# An antibody Fv at the surface of a barstar-domain protein

The starting design is an antibody Fv that sits on a largely helical face of a bacterial barstar (barnase inhibitor) domain-containing protein. All structures and binding changes described here are computational predictions, not observations.

Target: MKRKEITINGDNFNDADGFRNEINRVLTIGEGSTWMTWYNLDAFNDFLHGGFGVHEYGEPIKLIWENANKSKNVLGHKAATSYYENILKRCHPKNRTKLNELLENAKQEKGDTLFDIIIHIIKEHEDIELLLR

Starting design: VH: EVQLVQSGAEVKKPGESLKISCKGSGYFSVLLQIGWVRQMPGKGLEWMGLISFHDSDAEYSPSFQGQVTISADKSITTAYLQWSSLKASDTAMYYCARYPPTYGGVLLSWGQGTLVTVSS VL: DIVMTQTPLSSPVTLGQPASISCRSSQSLVDSDGYTQLSWLQQRPGQPPRLLIYEASNRASGVPDRFSGSGAGTDFTLKISRVEAEDVGVYYCMQTLEYPYTFGGGTKVEIK

Computed backbone of the complex, before any changes:
């Protein structure tokens, strides 16, 4: 069965908010997503599973990321810092110490970038073929 | 696919040991908490406890403290629920559920359940 | 422990008519940040539970707008504006303010 192709266009965003808008555009129907901020990566993981109007829940897809090198730069350690700071505002109490460690690493430009985190999430989906261009 | 996949149904005798599993996915397995919920036949839901993957620290409901062991292997993103000596009263459906990194104690994703039957 | 009390135990409803389910907690479920730690779950026959409502009134992703949650403090309500055949099942409230997390006893919704 031929996989549906969905394109994330790195030219369409210059920061994490722009990435959120691009994901809403390509993985959901219109602007009708109930997820207002991408800081909730569980929401992103849900969109990858499908059922939001573009592909069916569990439908295998090919995800093509255009201009991924630009995306690596714009979703860097500063973006990761913002991500961890947002989670820390209201996180499960058992995560607080680990999140502070991850945050301090990101502030020092160490550890995973936000791009790295997003790619790892995508790669956990066995039904998604990811192509970085 | 399904975010949480549980091990298959078990038929056991009283006094036997058992370890059932719940495998999740997601890059932030280090931030993952998995809760366990019991549902006895024809009964409601009972929270048994949860496990935090980054330090393998479990929280137990007092009703289940000392009755089961909750553990995790973060290298394979898997939580476990185990008994050293099963009783007939352990016959139930056991669900695992994932807590998101935010929104507190919301049980967002649920496994399909593992039916455990303990009888002579 | 926070005790969660659901009423009714059973709610037979004519197809297309509304249903309303009550949940009461033995103490306030508002956390130190002002969020209400109350969720509603649906369990269809033979299926695992699924999240319907979190923080008392927010619909989870993919939940139809005929489901709504309301309430504050200790008194909460789940409403189904027009019951459909697929809404048959048992509904649970759950508090996640403090350990041990606790469930209500469940409310069975069925078509009469």
């Amino acid at each position: 069965m031929k996989r549906k192709e969905i394109t994330i266009n790195g030219d369409n965003f210059n920061d994490a908010d722009g990435f959120r808008n691009e994901i809403n555009r390509v993985l959901t129907i219109g602007e009708g997503s109930t997820w207002m901020t991408w800081y909730n990566l569980d929401a992103f993981n849900d969109f990858l599973h499908g059922g939001f109007g573009v592909h069916e829940y569990g439908e295998p897809i090919k995800l093509i990321w255009e201009n991924a090198n630009k995306s690596k730069n714009v979703l860097g350690h500063k973006a990761a810092t913002s991500y961890y700071e947002n989670i820390l505002k209201r996180c499960h109490p058992k995560n607080r110490t680990k999140l502070n460690e991850l945050l301090e690493n990101a502030k020092q430009e160490k550890g995973d970038t936000l791009f790295d985190i997003i790619i790892h999430i995508i790669k956990e989906h066995e039904d998604i073929e990811l192509l970085l261009r | 696919e399904v975010q949480l996949v549980q091990s298959g149904a078990e038929v056991k005798k009283p006094g036997e040991s058992l370890k059932i599993s719940c495998k999740g996915s997601g890059y932030f397995s280090v931030l993952l908490q998995i809760g366990w919920v019991r549902q006895m036949p024809g009964k409601g839901l009972e929270w048994m406890g949860l496990i935090s993957f980054h330090d393998s620290d479990a929280e137990y409901s007092p009703s289940f403290q000392g009755q089961v062991t909750i553990s995790a292997d973060k290298s394979i993103t898997t939580a476990y629920l185990q008994w050293s000596s099963l009783k007939a009263s352990d016959t139930a459906m056991y669900y695992c559920a994932r807590y998101p990194p935010t929104y507190g104690g919301v049980l967002l994703s649920w496994g399909q359940g593992t039916l455990v039957t303990v009888s002579s | 422990d926070i005790v969660m009390t659901q009423t009714p135990l059973s709610s037979p409803v004519t197809l297309g008519q509304p249903a309303s389910i009550s949940c009461r907690s033995s103490q306030s479920l508002v956390d130190s940040d002002g969020y209400t730690q109350l969720s509603w779950l649906q369990q269809r026959p033979g299926q695992p539970p699924r999240l319907l409502i979190y923080e008392a009134s927010n619909r989870a992703s993919g939940v139809p707008d005929r489901f709504s949650g309301s309430g504050a403090g200790t008194d909460f309500t789940l409403k189904i504006s027009r019951v459909e055949a697929e809404d048959v099942g048992v509904y649970y409230c759950m508090q996640t303010l403090e350990y041990p997390y606790t469930f209500g006893g469940g409310t069975k919704v069925e078509i009469k």

Numbering is sequential along each chain. Binder residues are marked VH or VL, and unmarked residues belong to the target.

CDR-H1 rests against helical residues including N95, L99 and I117, while CDR-H2 gathers around K94. CDR-H3 reaches D42, I87 and the loop residue H92, and VL meets R90 and W35. Each variant is compared with its parent, the best design up to that point.

## CDR-H1 and CDR-H2 along the helices

Taken on its own, VH Q33→I in CDR-H1 is predicted to favor binding strongly. Glutamine lies against H92 and hydrogen-bonds to N95, whereas isoleucine packs against both. H92 also exchanges a backbone hydrogen bond with VH P101 for a bond to VL Y101. Nonpolar packing seems to suit this spot better than an amide does, and the variant becomes the parent.

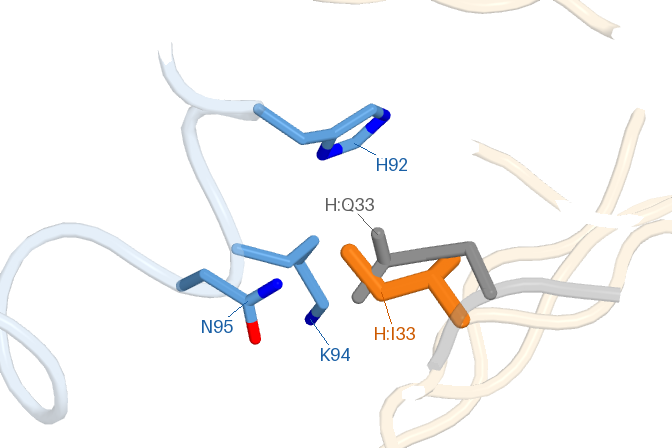
VH Q33→I near H92, K94 and N95, with the old side chain gray, the new one orange and target residues blue. Here and below, any dashes link polar atoms that lie close in one sampled model; the discussion ignores those that don't recur across predictions.

The modelled interface for VH F28→I in CDR-H1 is likely as good as the parent's. Both side chains contact the helical I117, suggesting that an aromatic ring is dispensable here. VH P101 loses its contact with I87 at no evident cost. The parent is retained.

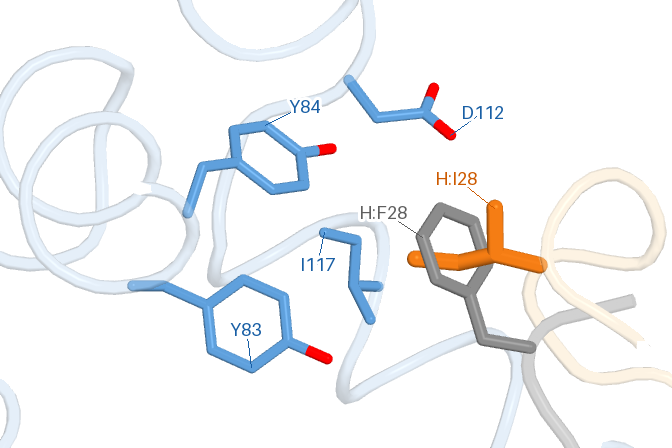
VH F28→I with Y83, Y84, D112 and I117.

The VH H54→Y variant, in CDR-H2, shows poorer predicted binding. Tyrosine stays against K98 but trades histidine's hydrogen bond to the K94 backbone for one to E101, and VH D57 no longer packs against K94. New contacts elsewhere apparently fail to offset a looser hold on this lysine.

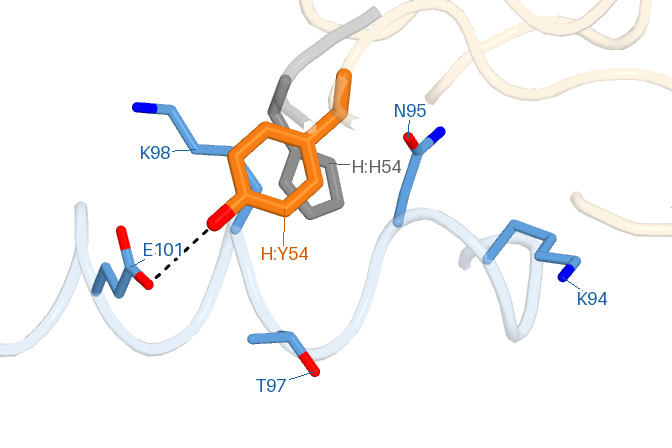
VH H54→Y with K94, K98 and E101.

By itself, VH L31→N in CDR-H1 is predicted to disfavor binding strongly. Leucine lies against N95 and L99 while its backbone hydrogen-bonds to N95. Asparagine only grazes N95. Although similar in size, the polar amide is probably a poor partner for the hydrophobic helix surface at L99.

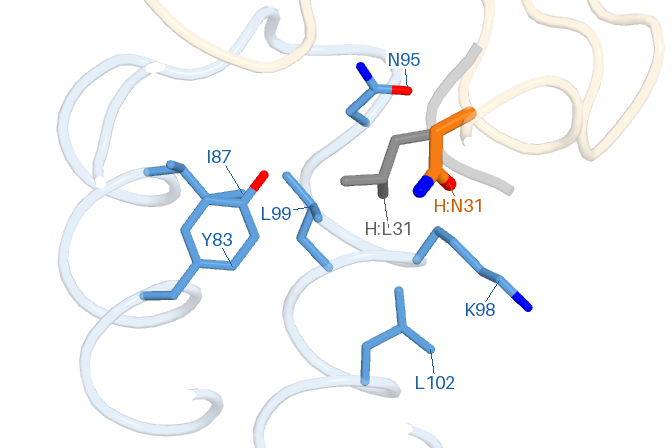
VH L31→N among I87, N95, K98, L99 and L102.

For VH S52→E in CDR-H2, the computed interface is likely worse than the parent's. Glutamate touches K94 as serine does, but gains no salt bridge, and the packing of VH D57 on that lysine is lost. The longer side chain may crowd a site already supplied with an acidic partner.

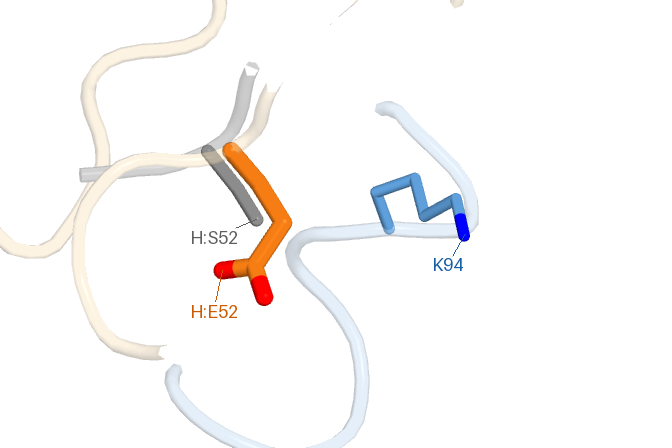
VH S52→E beside K94.

## The H92–K94 segment and the VL contacts

The VH H54→K + VL Y101→Q variant, altered in CDR-H2 and CDR-L3, shows much poorer predicted binding. Lysine keeps the K98 contact but loses the hydrogen bond to the K94 backbone, glutamine fails to replace tyrosine's bond to H92, and the Fv shifts. Repulsion from K94 and K98 may contribute, although the two mutations' effects cannot be separated.

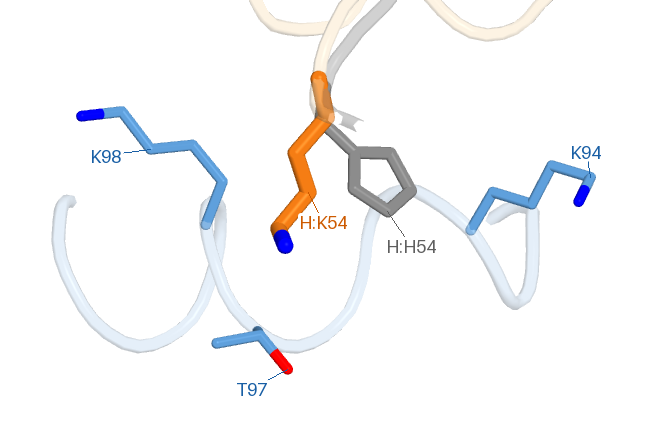
VH H54→K with K94, T97 and K98, the parent superimposed on the new pose.

Taken alone, VL S61→Y in CDR-L2 appears binding-neutral in the model. Serine contacts W35, and tyrosine extends to F47 and F52 as well. The contacts do not explain why this added aromatic packing brings no benefit, and the mutation is not kept.

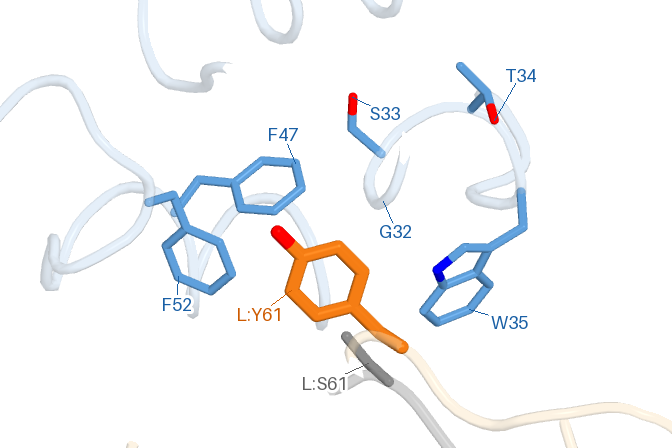
VL S61→Y with W35, F47 and F52.

The predicted interface for VH I33→T is likely worse than that of the parent. Threonine retains a branched shape but only brushes H92, K94 and N95, where isoleucine packs against H92 and N95. Together with the glutamine comparison, this suggests that the position needs nonpolar bulk.

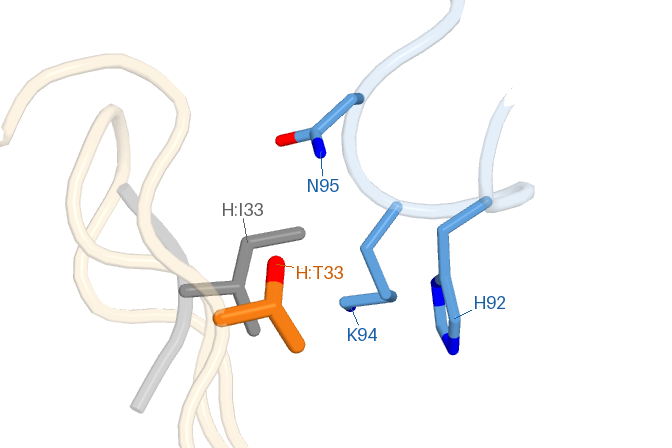
VH I33→T with H92, K94 and N95.

The VH S52→P variant shows essentially unchanged binding in the model and is not adopted. Proline preserves serine's contact with K94, so compactness may matter more than the hydroxyl. VH D57 loses its packing on K94 here too, so that loss alone is unlikely to explain the glutamate result.

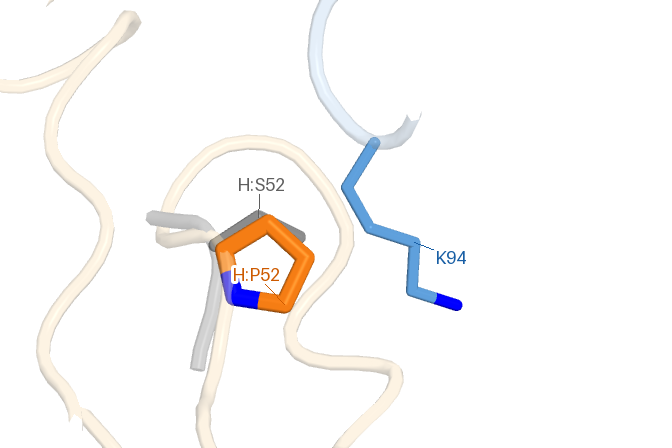
VH S52→P beside K94.

## CDR-H3 between R90 and D42

Taken together, VH G104→T + VL E55→R, in CDR-H3 and CDR-L2, are predicted to disfavor binding. Threonine contacts H92 and P93 but gives up glycine's backbone-to-backbone hydrogen bond with R90. Arginine replaces the salt bridge to R90 with a nearby like charge. Both changes plausibly loosen the hold on R90, and neither is tested alone.

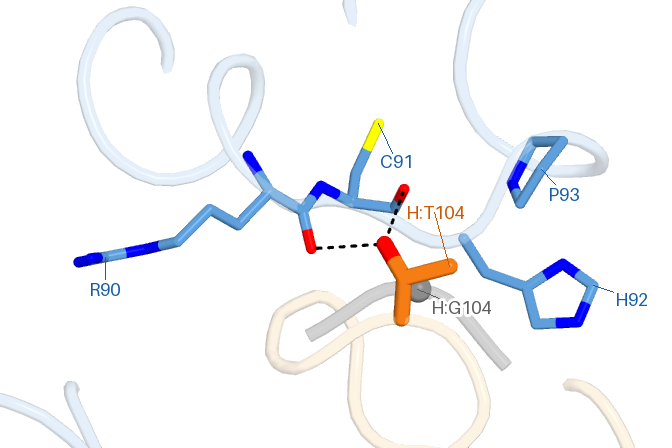
VH G104→T with R90, C91, H92 and P93.

The computed interface for VH H54→K + VH G104→V is likely far worse than the parent's. The original residues hydrogen-bond to the backbones of K94 and R90, respectively. The variant cannot be placed reliably on the target, so its contacts are unknown. Added positive charge and lost glycine flexibility are only possible explanations.

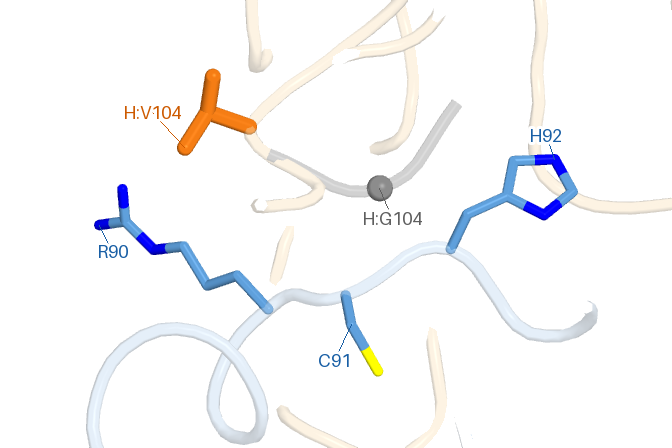
VH G104→V with R90, C91 and H92, the variant superimposed on the parent's pose.

The VH P101→N variant, in CDR-H3, shows better predicted binding and becomes the parent. Proline's contact with I87 gives way to a backbone hydrogen bond to D42. Proline lacks an amide hydrogen, so replacing it plausibly supplies a donor for this helical aspartate. VH Y27 also settles against D42 and N45, and VH P100 against D42, although VH Y103 loses a backbone bond to R90.

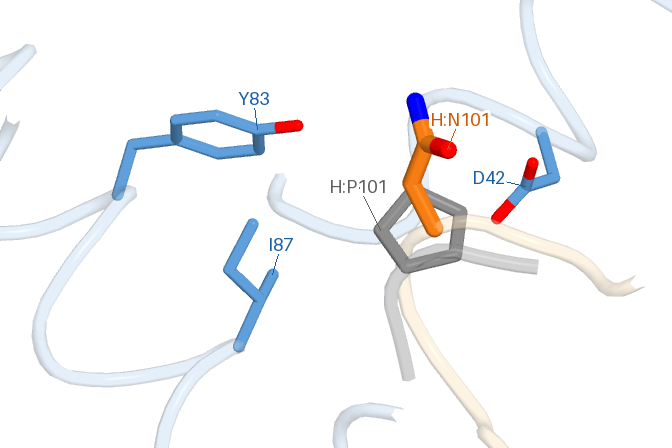
VH P101→N with D42, Y83 and I87.

## The VH loops around K94, I117 and D42

On its own, VH D57→E in CDR-H2 is predicted to be binding-neutral. Aspartate packs against K94 and forms a salt bridge with it, while the longer glutamate makes only marginal contact. That particular bridge seems dispensable, at least when the negative charge remains. The parent keeps aspartate.

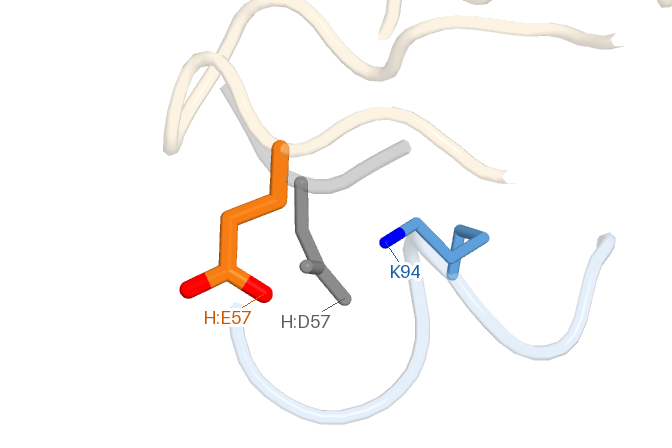
VH D57→E beside K94.

The modelled interface for VH F28→L is likely equal to that of the parent, which stays in place. Phenylalanine contacts L102 and I117 in this background, and leucine contacts Y83 and I117. The neighboring VH Y27 loses its packing on D42 and N45. As with isoleucine, one hydrophobic side chain appears able to stand in for another.

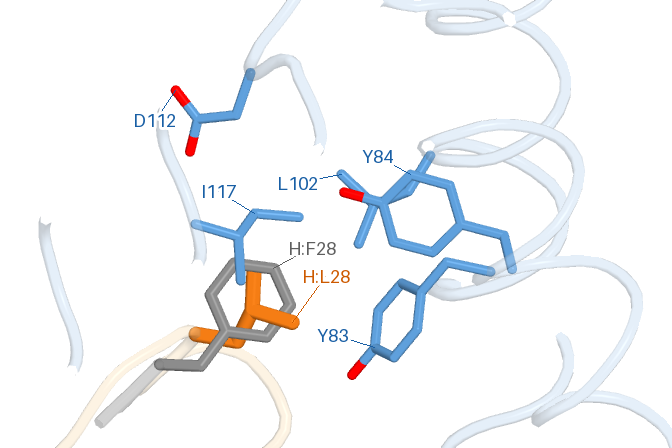
VH F28→L with Y83, L102 and I117.

The VH F28→L + VH N101→A variant shows better predicted binding, and both mutations are carried forward. Leucine meets I121 in place of phenylalanine's L102 and I117, and the VH G26 backbone gains a hydrogen bond to E124. Alanine preserves the backbone bond to D42, which therefore needs no asparagine side chain. Because leucine alone is neutral, the gain probably comes from alanine or from the pairing.

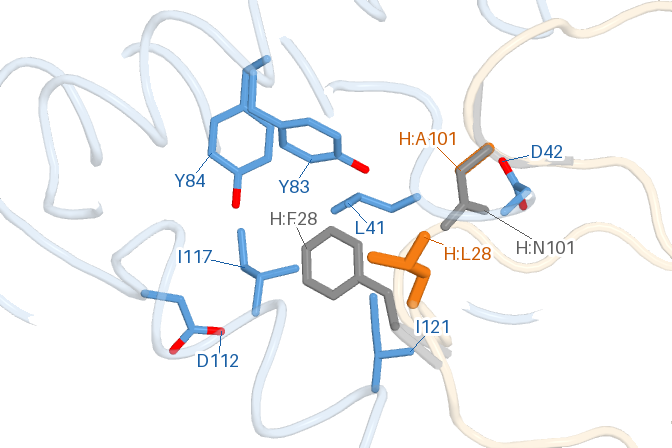
VH F28→L + VH N101→A with D42, Y83, I117 and I121.

In isolation, VH S52→F is expected to disfavor binding strongly. The ring touches H92 as well as serine's partner K94, and the Fv moves. New contacts form, including a salt bridge from VH R98 to D42, but VH G26 loses its bond to E124, and VH Y27 its bond to D42 and packing on I121. With proline tolerated and glutamate unfavorable, limited room is the likeliest explanation.

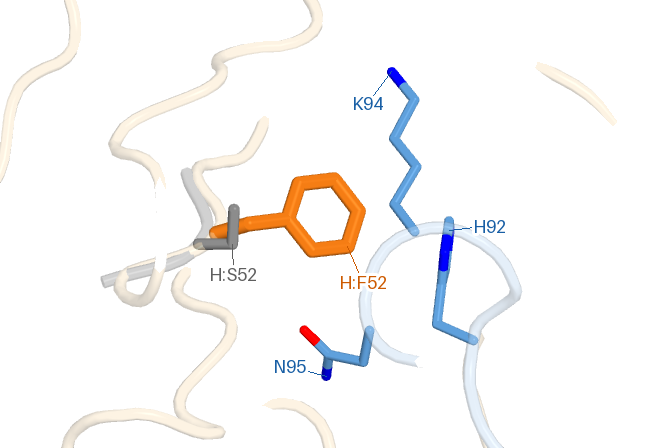
VH S52→F with H92, K94 and N95.

For VH T102→I + VL D33→N, in CDR-H3 and CDR-L1, the predicted interface is likely far worse than the parent's. Isoleucine still touches N40 and I87 but loses threonine's Y39 contact and its hydrogen bonds to N40 and D42, including the backbone bond. VL residue 33 scarcely reaches K89 in either form. The missing hydroxyl is the more plausible cause, though no variant isolates it.

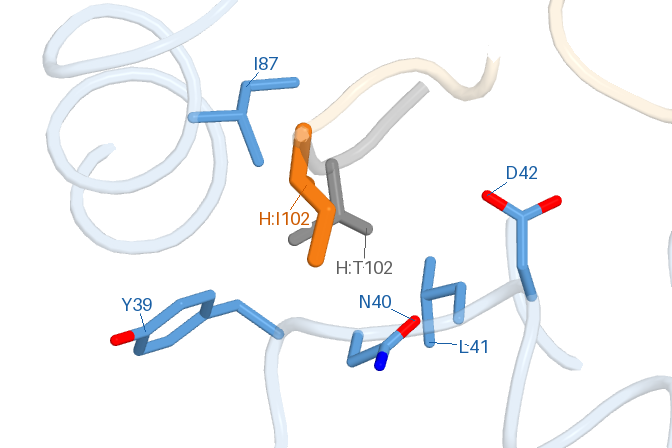
VH T102→I with Y39, N40, D42 and I87.

## What the target asks of a binder

The best design overall carries VH F28→L + VH Q33→I + VH P101→A. It is predicted to bind far better than the starting design, and its interface is modelled with confidence.

Final design: VH: EVQLVQSGAEVKKPGESLKISCKGSGYLSVLLIIGWVRQMPGKGLEWMGLISFHDSDAEYSPSFQGQVTISADKSITTAYLQWSSLKASDTAMYYCARYPATYGGVLLSWGQGTLVTVSS VL: DIVMTQTPLSSPVTLGQPASISCRSSQSLVDSDGYTQLSWLQQRPGQPPRLLIYEASNRASGVPDRFSGSGAGTDFTLKISRVEAEDVGVYYCMQTLEYPYTFGGGTKVEIK

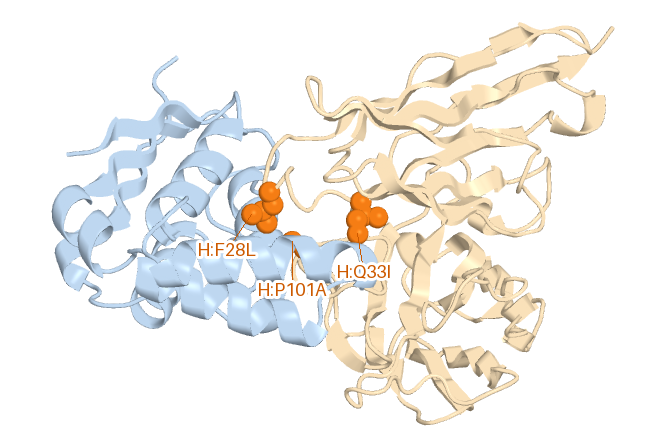
The whole final complex, with the target pale blue, the binder pale orange and side chains that differ from the start as orange spheres.

In CDR-H1, the predictions favor nonpolar side chains: VH L31 against N95 and L99, and VH I33 against H92 and N95. VH position 28 is more permissive, accepting phenylalanine, isoleucine or leucine.

At D42, they favor hydrogen-bond donors, with an available backbone amide at VH position 101, as in alanine, and probably the hydroxyl of VH T102. Around K94, they favor a compact residue at VH position 52 and histidine at VH position 54. Evidence from paired mutations, which is less specific, supports keeping VH G104 and VL E55 at R90, and VL Y101 at H92.

The predictions argue against polar replacements at VH positions 31 and 33, long or bulky side chains at VH position 52, proline at VH position 101 and, more tentatively, positive charges facing R90, K94 or K98.